# An antibody Fv on the helical face of a helicase loader

The surface this antibody covered began at the target's N-terminus, with Ile2, Lys3 and Arg4, and ran along a helix through Glu5, Phe7, Ala8, Thr11 and Arg12. A second helical patch contributed Glu32 and Arg35. The target was the replicative helicase loader/inhibitor of *Neobacillus drentensis*, or possibly one domain of it.

Target sequence: MIKRETFALLTRITVFYDQFEVNQEKVNLWHEVLREYPLTEIQGNLLTFVRNSSYPPKLAELIACDNRMKRVPTWRKPGIQPPS

Starting Fv: VH: DVQLQESGPSLVKPSQTLSLTCSVTGDSIAGGFWSWIRKFPGNRLEYMGFVLYNGATQYNPSLKSRISITRDTSKNQYYLDLNSVTTEDTATYYCANGRLDYWGQGTLVTVSA VL: DIVLTQSPATLSVTPGNSVSLSCRASQSVRSDLHWYQQKSHESPRLLIKYASTLESGIPSRFSGSGSGTDFTLSINSVETEDFGMYFCQQDYDEIATFGGGTKLEIK

This is the structural model for those sequences.
């Protein structure tokens, strides 16, 4: 993805999670990893992730997400206090 | 297929605000991000900035104090406002999508007394 | 700002001959470099994305190469419809920049 797309992705995360902040350093560093991935793939991973977590994603959780066989365990549902 | 069309005045006086509209068909501006670009006499292209689906913007630092990009999702349109124009702002103005693979036809705006 | 310097400013060519256009970046843009064609009274048309990937519908006589700071657009056997302006553009930053352009004209 291009850097504008990384900015758009991070902005979308702030819509799901009020505590997620976006600044230029985060855009730059996330883009260094995300440049090799299509935006559409990572957006799909985000939409799966938000069903299962009350906390914002770490970068690794967006690239490691497997949407093909994704199941939501009861103990990982949004609104349940996840481990820190 | 996405189509973009610029509209607005072709002549603007110095110190006034240049205001342009981009009308988008074939896609919704409620998703994605949307750009303005201009071409000066002498064929120099300048990326002006973009607006996201939620209204968030980023602007070229050279224009940051004078530029505003806004949108109206109900009309499927987005807008350029450039304040305090001078003759140096005479250019052909283009709207384009965020990846710059779909462009409008361009509109020439002349800034003259 | 990432400055893109295109050379030559003007290139005169007889149809049927091959040409190469240069774009040099002031810092590495890796492969986030794209090429556009703009003919008189038209909007820019994307030719090459990510330095070397041909856009769908663009003739195979166009090709791109390079990475980092030095990039080349090649046109094998120039046709009369190829005359016009050519621009490089970087997407390494959120705010894109364009090269100054190369005018391709008939010799």
């Amino acid at each position: 993805m291009i850097k504008r797309e990384t900015f758009a992705l991070l902005t979308r995360i702030t819509v799901f999670y009020d505590q997620f902040e976006v600044n230029q350093e985060k855009v730059n560093l996330w883009h260094e990893v995300l440049r090799e991935y299509p935006l559409t793939e990572i957006q799909g991973n985000l939409l799966t992730f938000v069903r299962n977590s009350s906390y914002p994603p770490k970068l690794a959780e967006l690239i490691a997400c497997d949407n093909r066989m994704k199941r939501v365990p009861t103990w990982r549902k949004p609104g349940i206090q996840p481990p820190s | 297929d996405v189509q973009l069309q610029e509209s607005g005045p072709s002549l603007v006086k110095p110190s006034q605000t240049l205001s342009l509209t981009c009308s988008v068909t074939g896609d919704s501006i409620a998703g994605g991000f949307w750009s303005w670009i201009r071409k000066f006499p002498g064929n120099r292209l300048e990326y002006m900035g973009f607006v996201l689906y939620n209204g968030a913007t980023q602007y070229n630092p050279s224009l940051k104090s004078r530029i505003s990009i806004t949108r109206d999702t109900s009309k499927n349109q987005y807008y350029l406002d450039l304040n305090s124009v001078t003759t140096e702002d005479t250019a052909t103005y283009y709207c384009a999508n965020g990846r710059l693979d779909y462009w409008g036809q361009g509109t020439l705006v002349t800034v003259s007394a | 700002d990432i400055v893109l310097t295109q050379s030559p400013a003007t290139l005169s060519v007889t149809p049927g001959n091959s040409v190469s256009l240069s774009c040099r970046a002031s810092q590495s843009v890796r492969s986030d470099l794209h090429w556009y064609q703009q003919k008189s009274h038209e909007s820019p048309r994307l030719l090459i994305k990510y330095a070397s990937t041909l856009e769908s519908g663009i003739p195979s006589r166009f090709s791109g190469s390079g990475s980092g700071t030095d990039f080349t657009l090649s046109i094998n056997s120039v046709e009369t419809e190829d005359f016009g302006m050519y621009f490089c553009q970087q997407d390494y930053d959120e705010i894109a920049t364009f090269g100054g352009g190369t005018k391709l004209e008939i010799k």

Every structure and binding outcome here was predicted, and none was measured. Residues are numbered sequentially along each chain, without an antibody numbering scheme. Each candidate was built from the best design so far, the baseline, and compared with it.

## Light-chain CDR3 and the target's N-terminus

Consider light-chain Asp91→Val, which was predicted to make binding far worse. The aspartate had touched the target's Ile2 and formed a salt bridge with Arg4. With valine, the antibody could not be placed reliably. This suggested that a greasy side chain was no substitute for the negative charge facing that arginine.

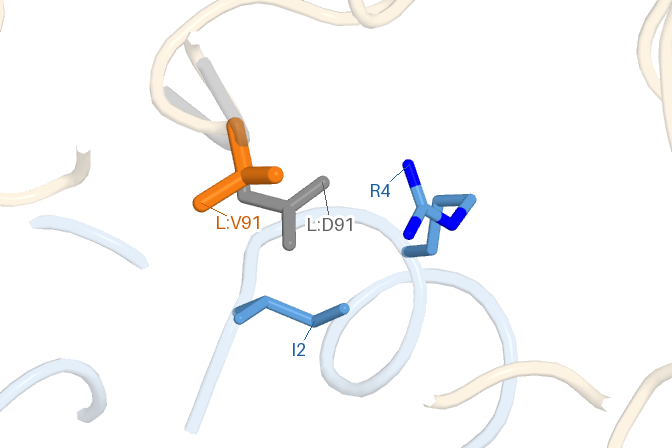
Light-chain Asp91→Val overlaid on the baseline pose near Ile2 and Arg4, with the old side chain gray, the new one orange and target residues blue. The close-ups each come from a single predicted structure, whose polar contacts are dashed; only those that persist from model to model count as bonds in the text.

Light-chain Tyr92→His with Asp93→Tyr likely disfavored complex formation, and by a large margin. Tyr92 had made a backbone hydrogen bond to the target's Lys3, and Asp93 a salt bridge with the same lysine. No dependable pose emerged. Losing the acid may have mattered, but neither mutation was tested alone.

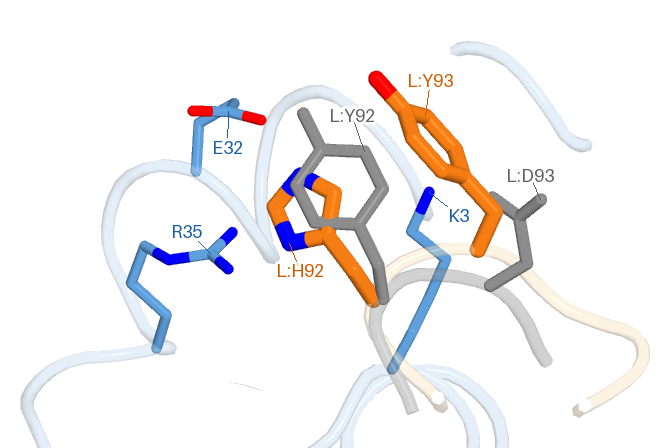
Light-chain Tyr92→His and Asp93→Tyr overlaid on the baseline pose near target Lys3, Glu32 and Arg35.

## Around the target's Ile2, Arg4 and Glu5

Predicted binding under heavy-chain Phe50→Asp was severely impaired. The CDR2 ring had rested against the target's Arg4 and Phe7, and the candidate's placement became uncertain. Although an acid might seem a natural partner for arginine, this spot probably needed a broad nonpolar surface.

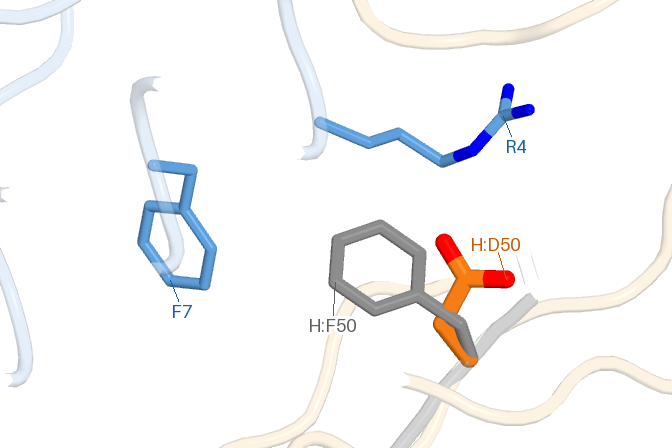
Heavy-chain Phe50→Asp overlaid on the baseline pose beside target Arg4 and Phe7.

Under heavy-chain Arg99→His with light-chain Tyr92→Arg, computed affinity fell sharply. Arg99, in CDR3, had formed a salt bridge with the target's Glu5, and Tyr92 had its backbone bond to Lys3. The pose was again unresolved. Histidine is mostly uncharged, and the new arginine added positive charge near the target's Arg35, so either could have contributed.

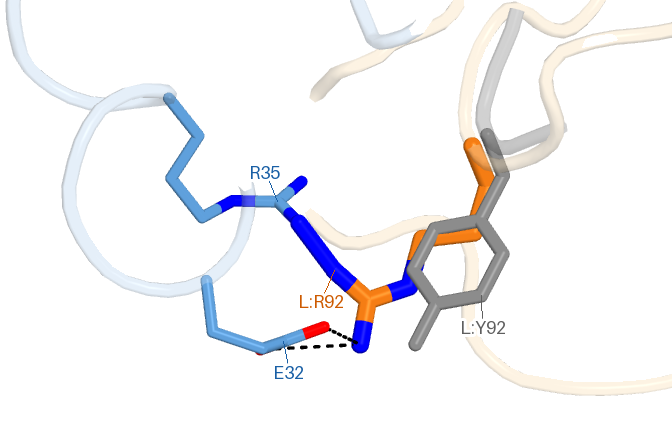
Light-chain Tyr92→Arg near target Glu32 and Arg35.

The binder bearing light-chain Tyr50→Asp was predicted to perform like the baseline. This CDR2 tyrosine had leaned on the target's Ile2, while the aspartate made no lasting contact. Heavy-chain Arg99 picked up Ile2, perhaps compensating. The starting design remained the baseline.

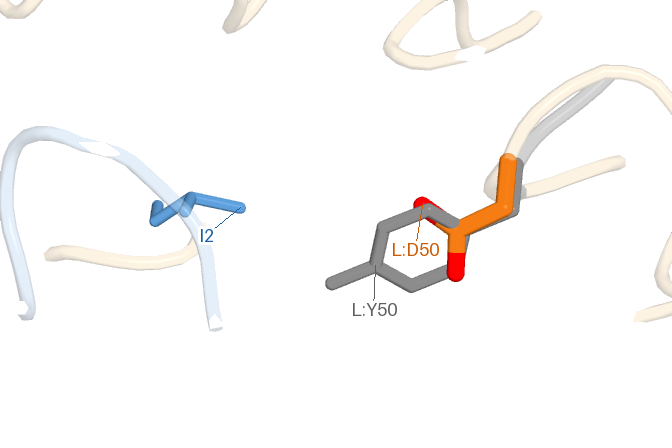
Light-chain Tyr50→Asp beside target Ile2.

## The target's helix from Phe7 to Val15

Consider heavy-chain Asn54→Glu with light-chain Glu94→Ile, which improved predicted binding. Asn54 had only grazed the target's Thr11 and Val15, whereas glutamate formed a salt bridge with Arg12. Ile94 gave up hydrogen bonds to Arg4 and Gln24, but still lay against Lys3 and Arg4 and now reached Phe7.

Heavy-chain Tyr53 lost its contacts with Ala8 and Arg12, while Arg99 gained Ile2. The new charge pair and nonpolar contact plausibly outweighed the losses, and both mutations entered the baseline.

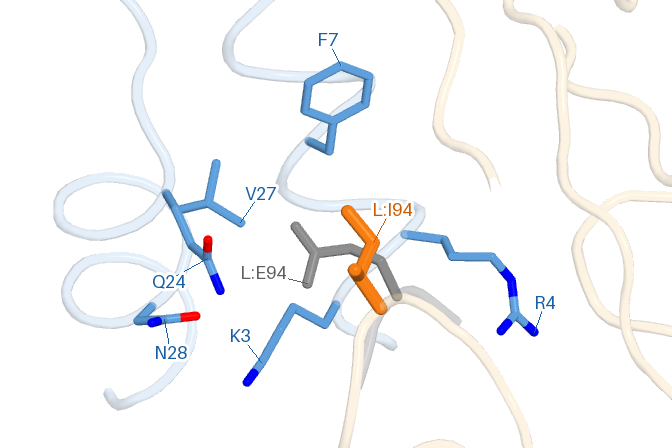
Light-chain Glu94→Ile among target Lys3, Arg4, Phe7 and Gln24.

Heavy-chain Glu54→Gln with light-chain Ile94→Lys likely disfavored complex formation strongly. Glutamine removed the charge that had paired with the target's Arg12, and lysine put a positive charge where isoleucine had met Lys3, Arg4 and Phe7. No reliable pose was found, and the two effects could not be separated.

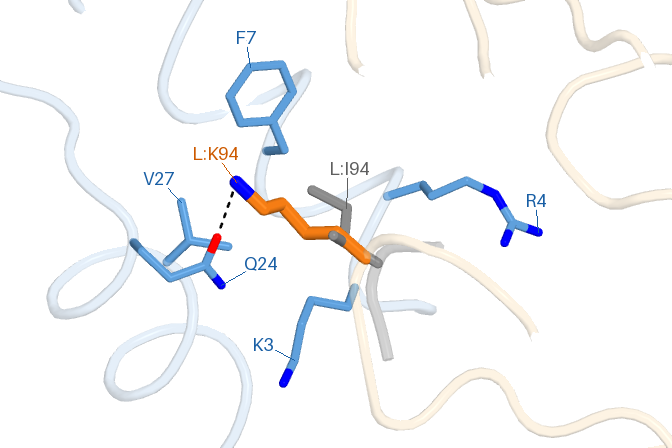
Light-chain Ile94→Lys near target Lys3, Arg4 and Phe7.

Modelled binding under heavy-chain Leu52→Val with light-chain Tyr92→Asp was improved. The smaller valine kept leucine's contacts with the target's Phe7, Ala8 and Thr11, and nearby Glu54 settled against Thr11 and Val15. Asp92 retained the backbone bond to Lys3 and added a salt bridge with Arg35. Either a closer fit or the extra charge pair could have helped, and both mutations were carried forward.

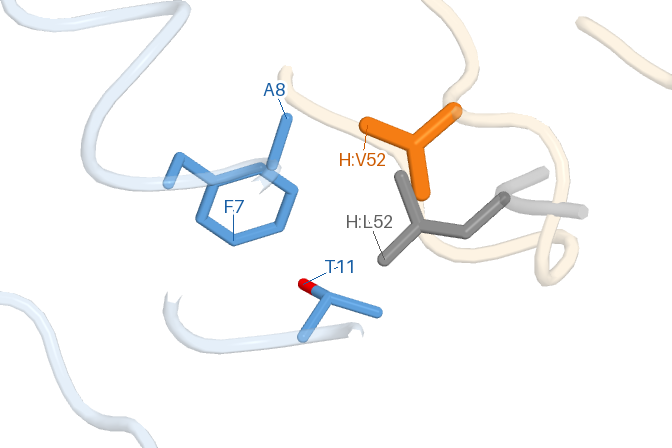
Heavy-chain Leu52→Val against target Phe7, Ala8 and Thr11.

## Heavy-chain CDR1 and its surroundings

Under heavy-chain Ala30→Gly, predicted affinity went up. Alanine had just brushed the target's Arg12, and glycine made no persistent contact, so the contacts did not explain the gain. Gly30 joined the baseline.

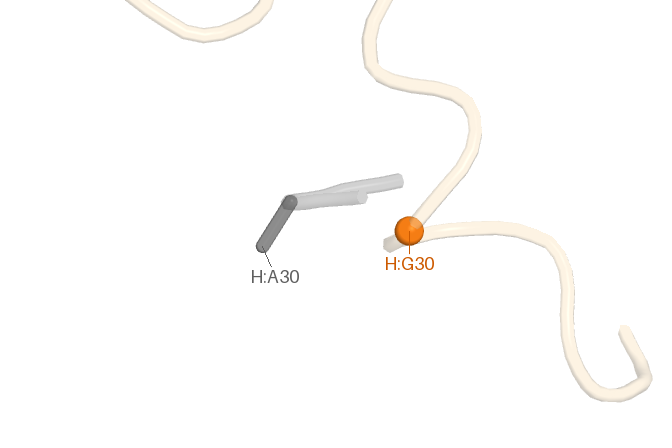
Heavy-chain Ala30→Gly, with no target residue close enough to draw.

The binder bearing heavy-chain Phe33→Tyr and Arg99→Lys underperformed the baseline in the predictions. Phe33 had touched the target's Arg4, Glu5 and Ala8, but tyrosine kept only Glu5. Lysine preserved the salt bridge to Glu5 without arginine's close packing there. Both substitutions were conservative, yet each gave up some contact.

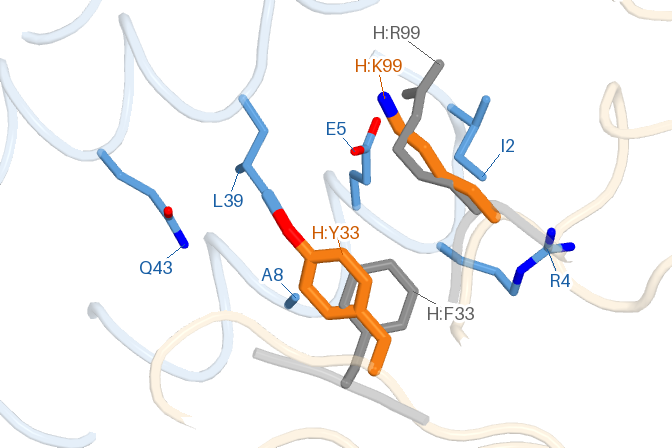
Heavy-chain Phe33→Tyr and Arg99→Lys around target Arg4, Glu5 and Ala8.

Consider heavy-chain Gly32→Asn with Gly98→Asn, which strengthened computed binding. Position 32 had no consistent target contact before or after. Asn98, in CDR3, kept the backbone hydrogen bond to the target's Arg4 and added a hydrogen bond to Glu5. That bond offered a plausible explanation, though an indirect effect of Asn32 remained possible. The baseline took both.

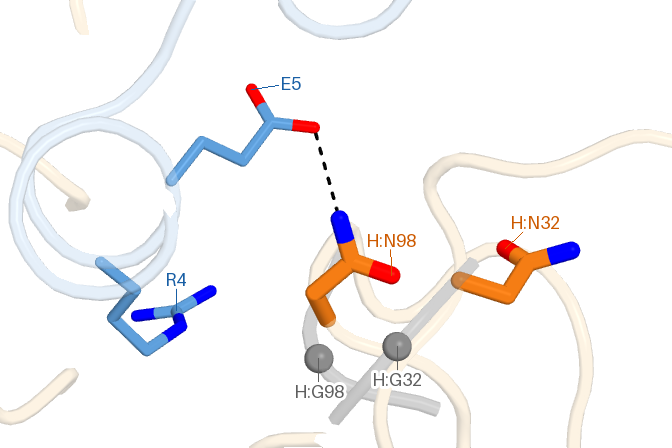
Heavy-chain Gly32→Asn and Gly98→Asn, shown with target Arg4 and Glu5.

## Across both chains, from the target's Ile2 to Arg35

Light-chain Tyr50→Asp, tried on this newer baseline, likely left complex formation unaffected. The tyrosine now only skimmed the target's Ile2, and aspartate again formed no stable contact. The ring appeared to contribute little, and the mutation was not adopted.

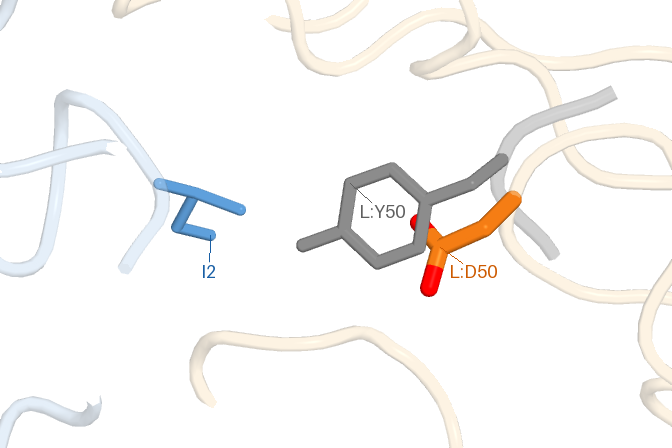
Light-chain Tyr50→Asp near target Ile2.

Predicted binding under heavy-chain Phe33→Tyr with light-chain Ile94→Asp was impaired. Tyr33 held none of phenylalanine's contacts. Asp94 still touched the target's Lys3 and hydrogen-bonded to Gln24, but lost Arg4 and Phe7.

Heavy-chain Gln58 gained a hydrogen bond to Gln24 and light-chain Asp93 a salt bridge with Lys3, while heavy-chain Asn98 and Arg99 loosened their hold on Glu5. The new polar contacts apparently did not repay these losses.

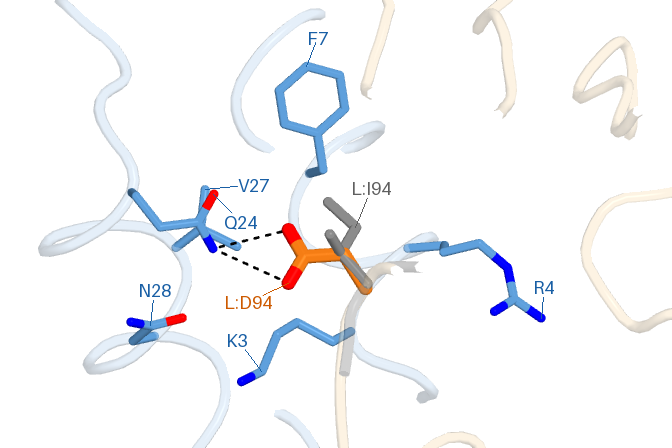
Light-chain Ile94→Asp among target Lys3, Arg4, Phe7 and Gln24.

Under heavy-chain Gln58→Lys, expected affinity held steady. Both side chains lay against the target's Phe7, suggesting that their methylene groups could do a similar job despite different tips. The baseline kept Gln58.

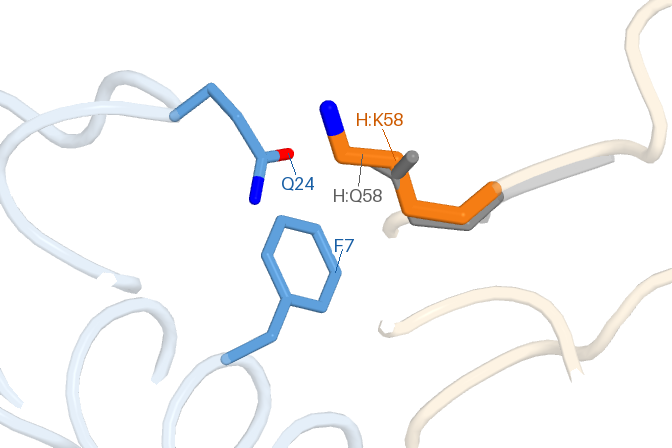
Heavy-chain Gln58→Lys beside target Phe7 and Gln24.

The binder bearing light-chain Arg30→Tyr and Asp92→Trp was predicted to underperform the baseline. Arg30, in CDR1, had formed a salt bridge with the target's Glu32 and rested against Arg35 despite their like charges. Tyrosine made only glancing contact with Arg35. Trp92 kept the backbone bond to Lys3 but traded its salt bridge for packing against His31 and Arg35. Aromatic bulk seemed a poor exchange for charge pairing here.

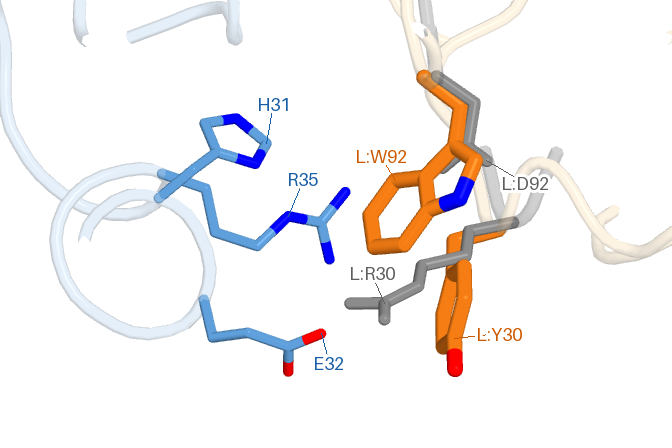
Light-chain Arg30→Tyr and Asp92→Trp near target His31, Glu32 and Arg35.

Consider heavy-chain Phe33→Asp with light-chain Arg30→Gln, which made modelled binding much worse. The pose shifted, and Asp33 paired with the target's Arg12 instead of covering Arg4, Glu5 and Ala8. Gln30 hydrogen-bonded to Arg35 but lost the Glu32 salt bridge. Heavy-chain Asn98 swung from Glu5 toward Arg4, and light-chain Tyr50 regained Ile2. A new salt bridge was evidently no guarantee of a better interface.

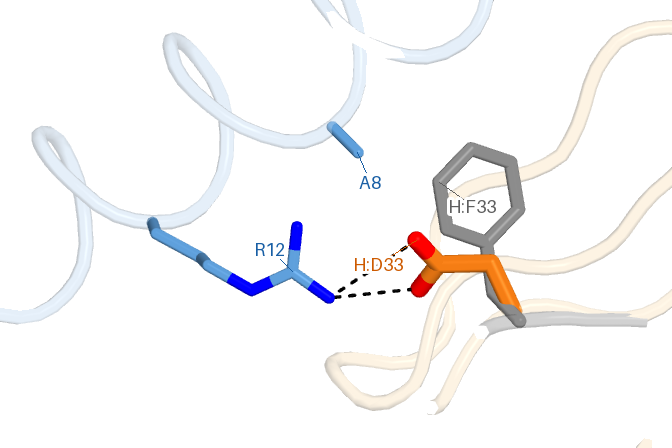
Heavy-chain Phe33→Asp with target Ala8 and Arg12, the baseline overlaid on the new pose.

Heavy-chain Arg99→Leu likely disfavored complex formation. Leucine touched the target's Ile2 but lost both the packing and the salt bridge with Glu5. As a lone mutation, it gave the clearest evidence that this position benefited from a long, positive side chain.

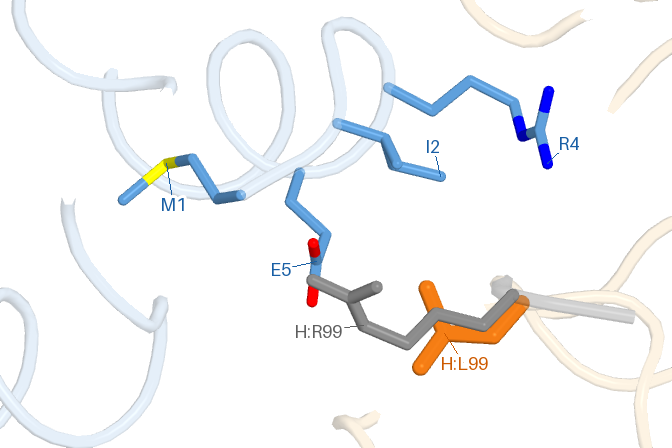
Heavy-chain Arg99→Leu near target Met1, Ile2, Arg4 and Glu5.

Computed binding under heavy-chain Gly31→Thr with Gln58→Asn was greatly impaired. Gly31 had lightly touched the target's Glu5, Leu39, Thr40 and Gln43, while threonine made no regular contact. Asn58 still met Phe7.

Elsewhere, heavy-chain Val52 lost Thr11, Arg99 lost its packing with Glu5, and light-chain Ile94 lost Arg4. Heavy-chain Phe33, Tyr53 and Asn98 gained contacts with Leu39, Arg12 and Arg4, respectively. The scattered changes suggested a subtly altered fit, without showing which mutation caused it.

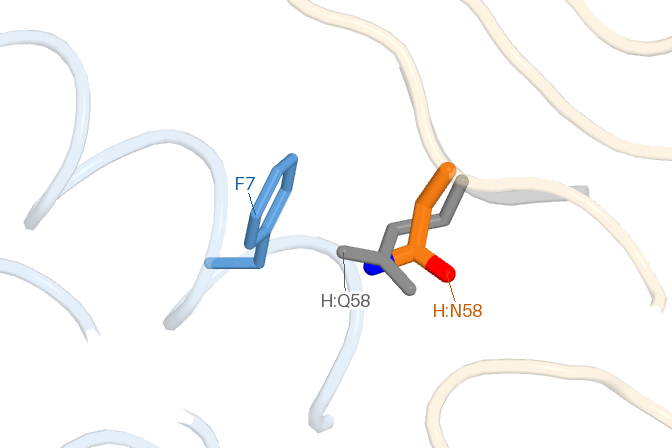
Heavy-chain Gln58→Asn beside target Phe7.

## The complex as a whole

The best design was the baseline established by the Asn32 and Asn98 candidate. It carried heavy-chain Ala30→Gly, Gly32→Asn, Leu52→Val, Asn54→Glu and Gly98→Asn, plus light-chain Tyr92→Asp and Glu94→Ile. It was predicted to bind far better than the starting Fv, with a confidently modelled interface.

Final Fv: VH: DVQLQESGPSLVKPSQTLSLTCSVTGDSIGGNFWSWIRKFPGNRLEYMGFVVYEGATQYNPSLKSRISITRDTSKNQYYLDLNSVTTEDTATYYCANNRLDYWGQGTLVTVSA VL: DIVLTQSPATLSVTPGNSVSLSCRASQSVRSDLHWYQQKSHESPRLLIKYASTLESGIPSRFSGSGSGTDFTLSINSVETEDFGMYFCQQDDDIIATFGGGTKLEIK

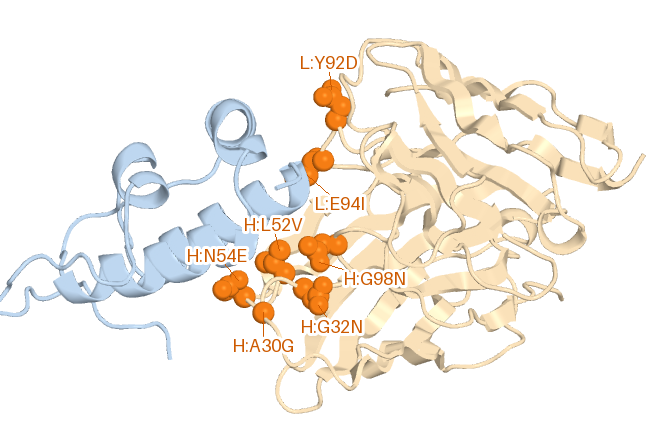
The final complex, with the target pale blue, the binder pale orange and the side chains that differ from the start as orange spheres.

## What this target wants from a binder

The predictions favored both charge pairing and nonpolar cover around the target's Arg4. Light-chain Asp91 supplied the acid, while heavy-chain Phe33, Tyr47 and Phe50 supplied rings. The neighboring Phe7 suited hydrophobic partners: heavy-chain Phe50 and Val52, and light-chain Ile94.

Around that center, the favored designs matched the target's charges. Glu5 had heavy-chain Arg99 and a hydrogen bond from Asn98, and Arg12 had heavy-chain Glu54. Glu32 had light-chain Arg30, and Arg35 had light-chain Asp32 and Asp92. Several of these preferences rested on paired mutations, so individual credit remained uncertain.

The predictions argued most directly against replacing light-chain Asp91 or heavy-chain Arg99 with a hydrophobic residue, or heavy-chain Phe50 with an acid. Candidates that altered heavy-chain Phe33 or put a charge in place of light-chain Ile94 also fared poorly, though always alongside another mutation. Light-chain position 50 tolerated aspartate and heavy-chain position 58 tolerated lysine, with no predicted gain from either.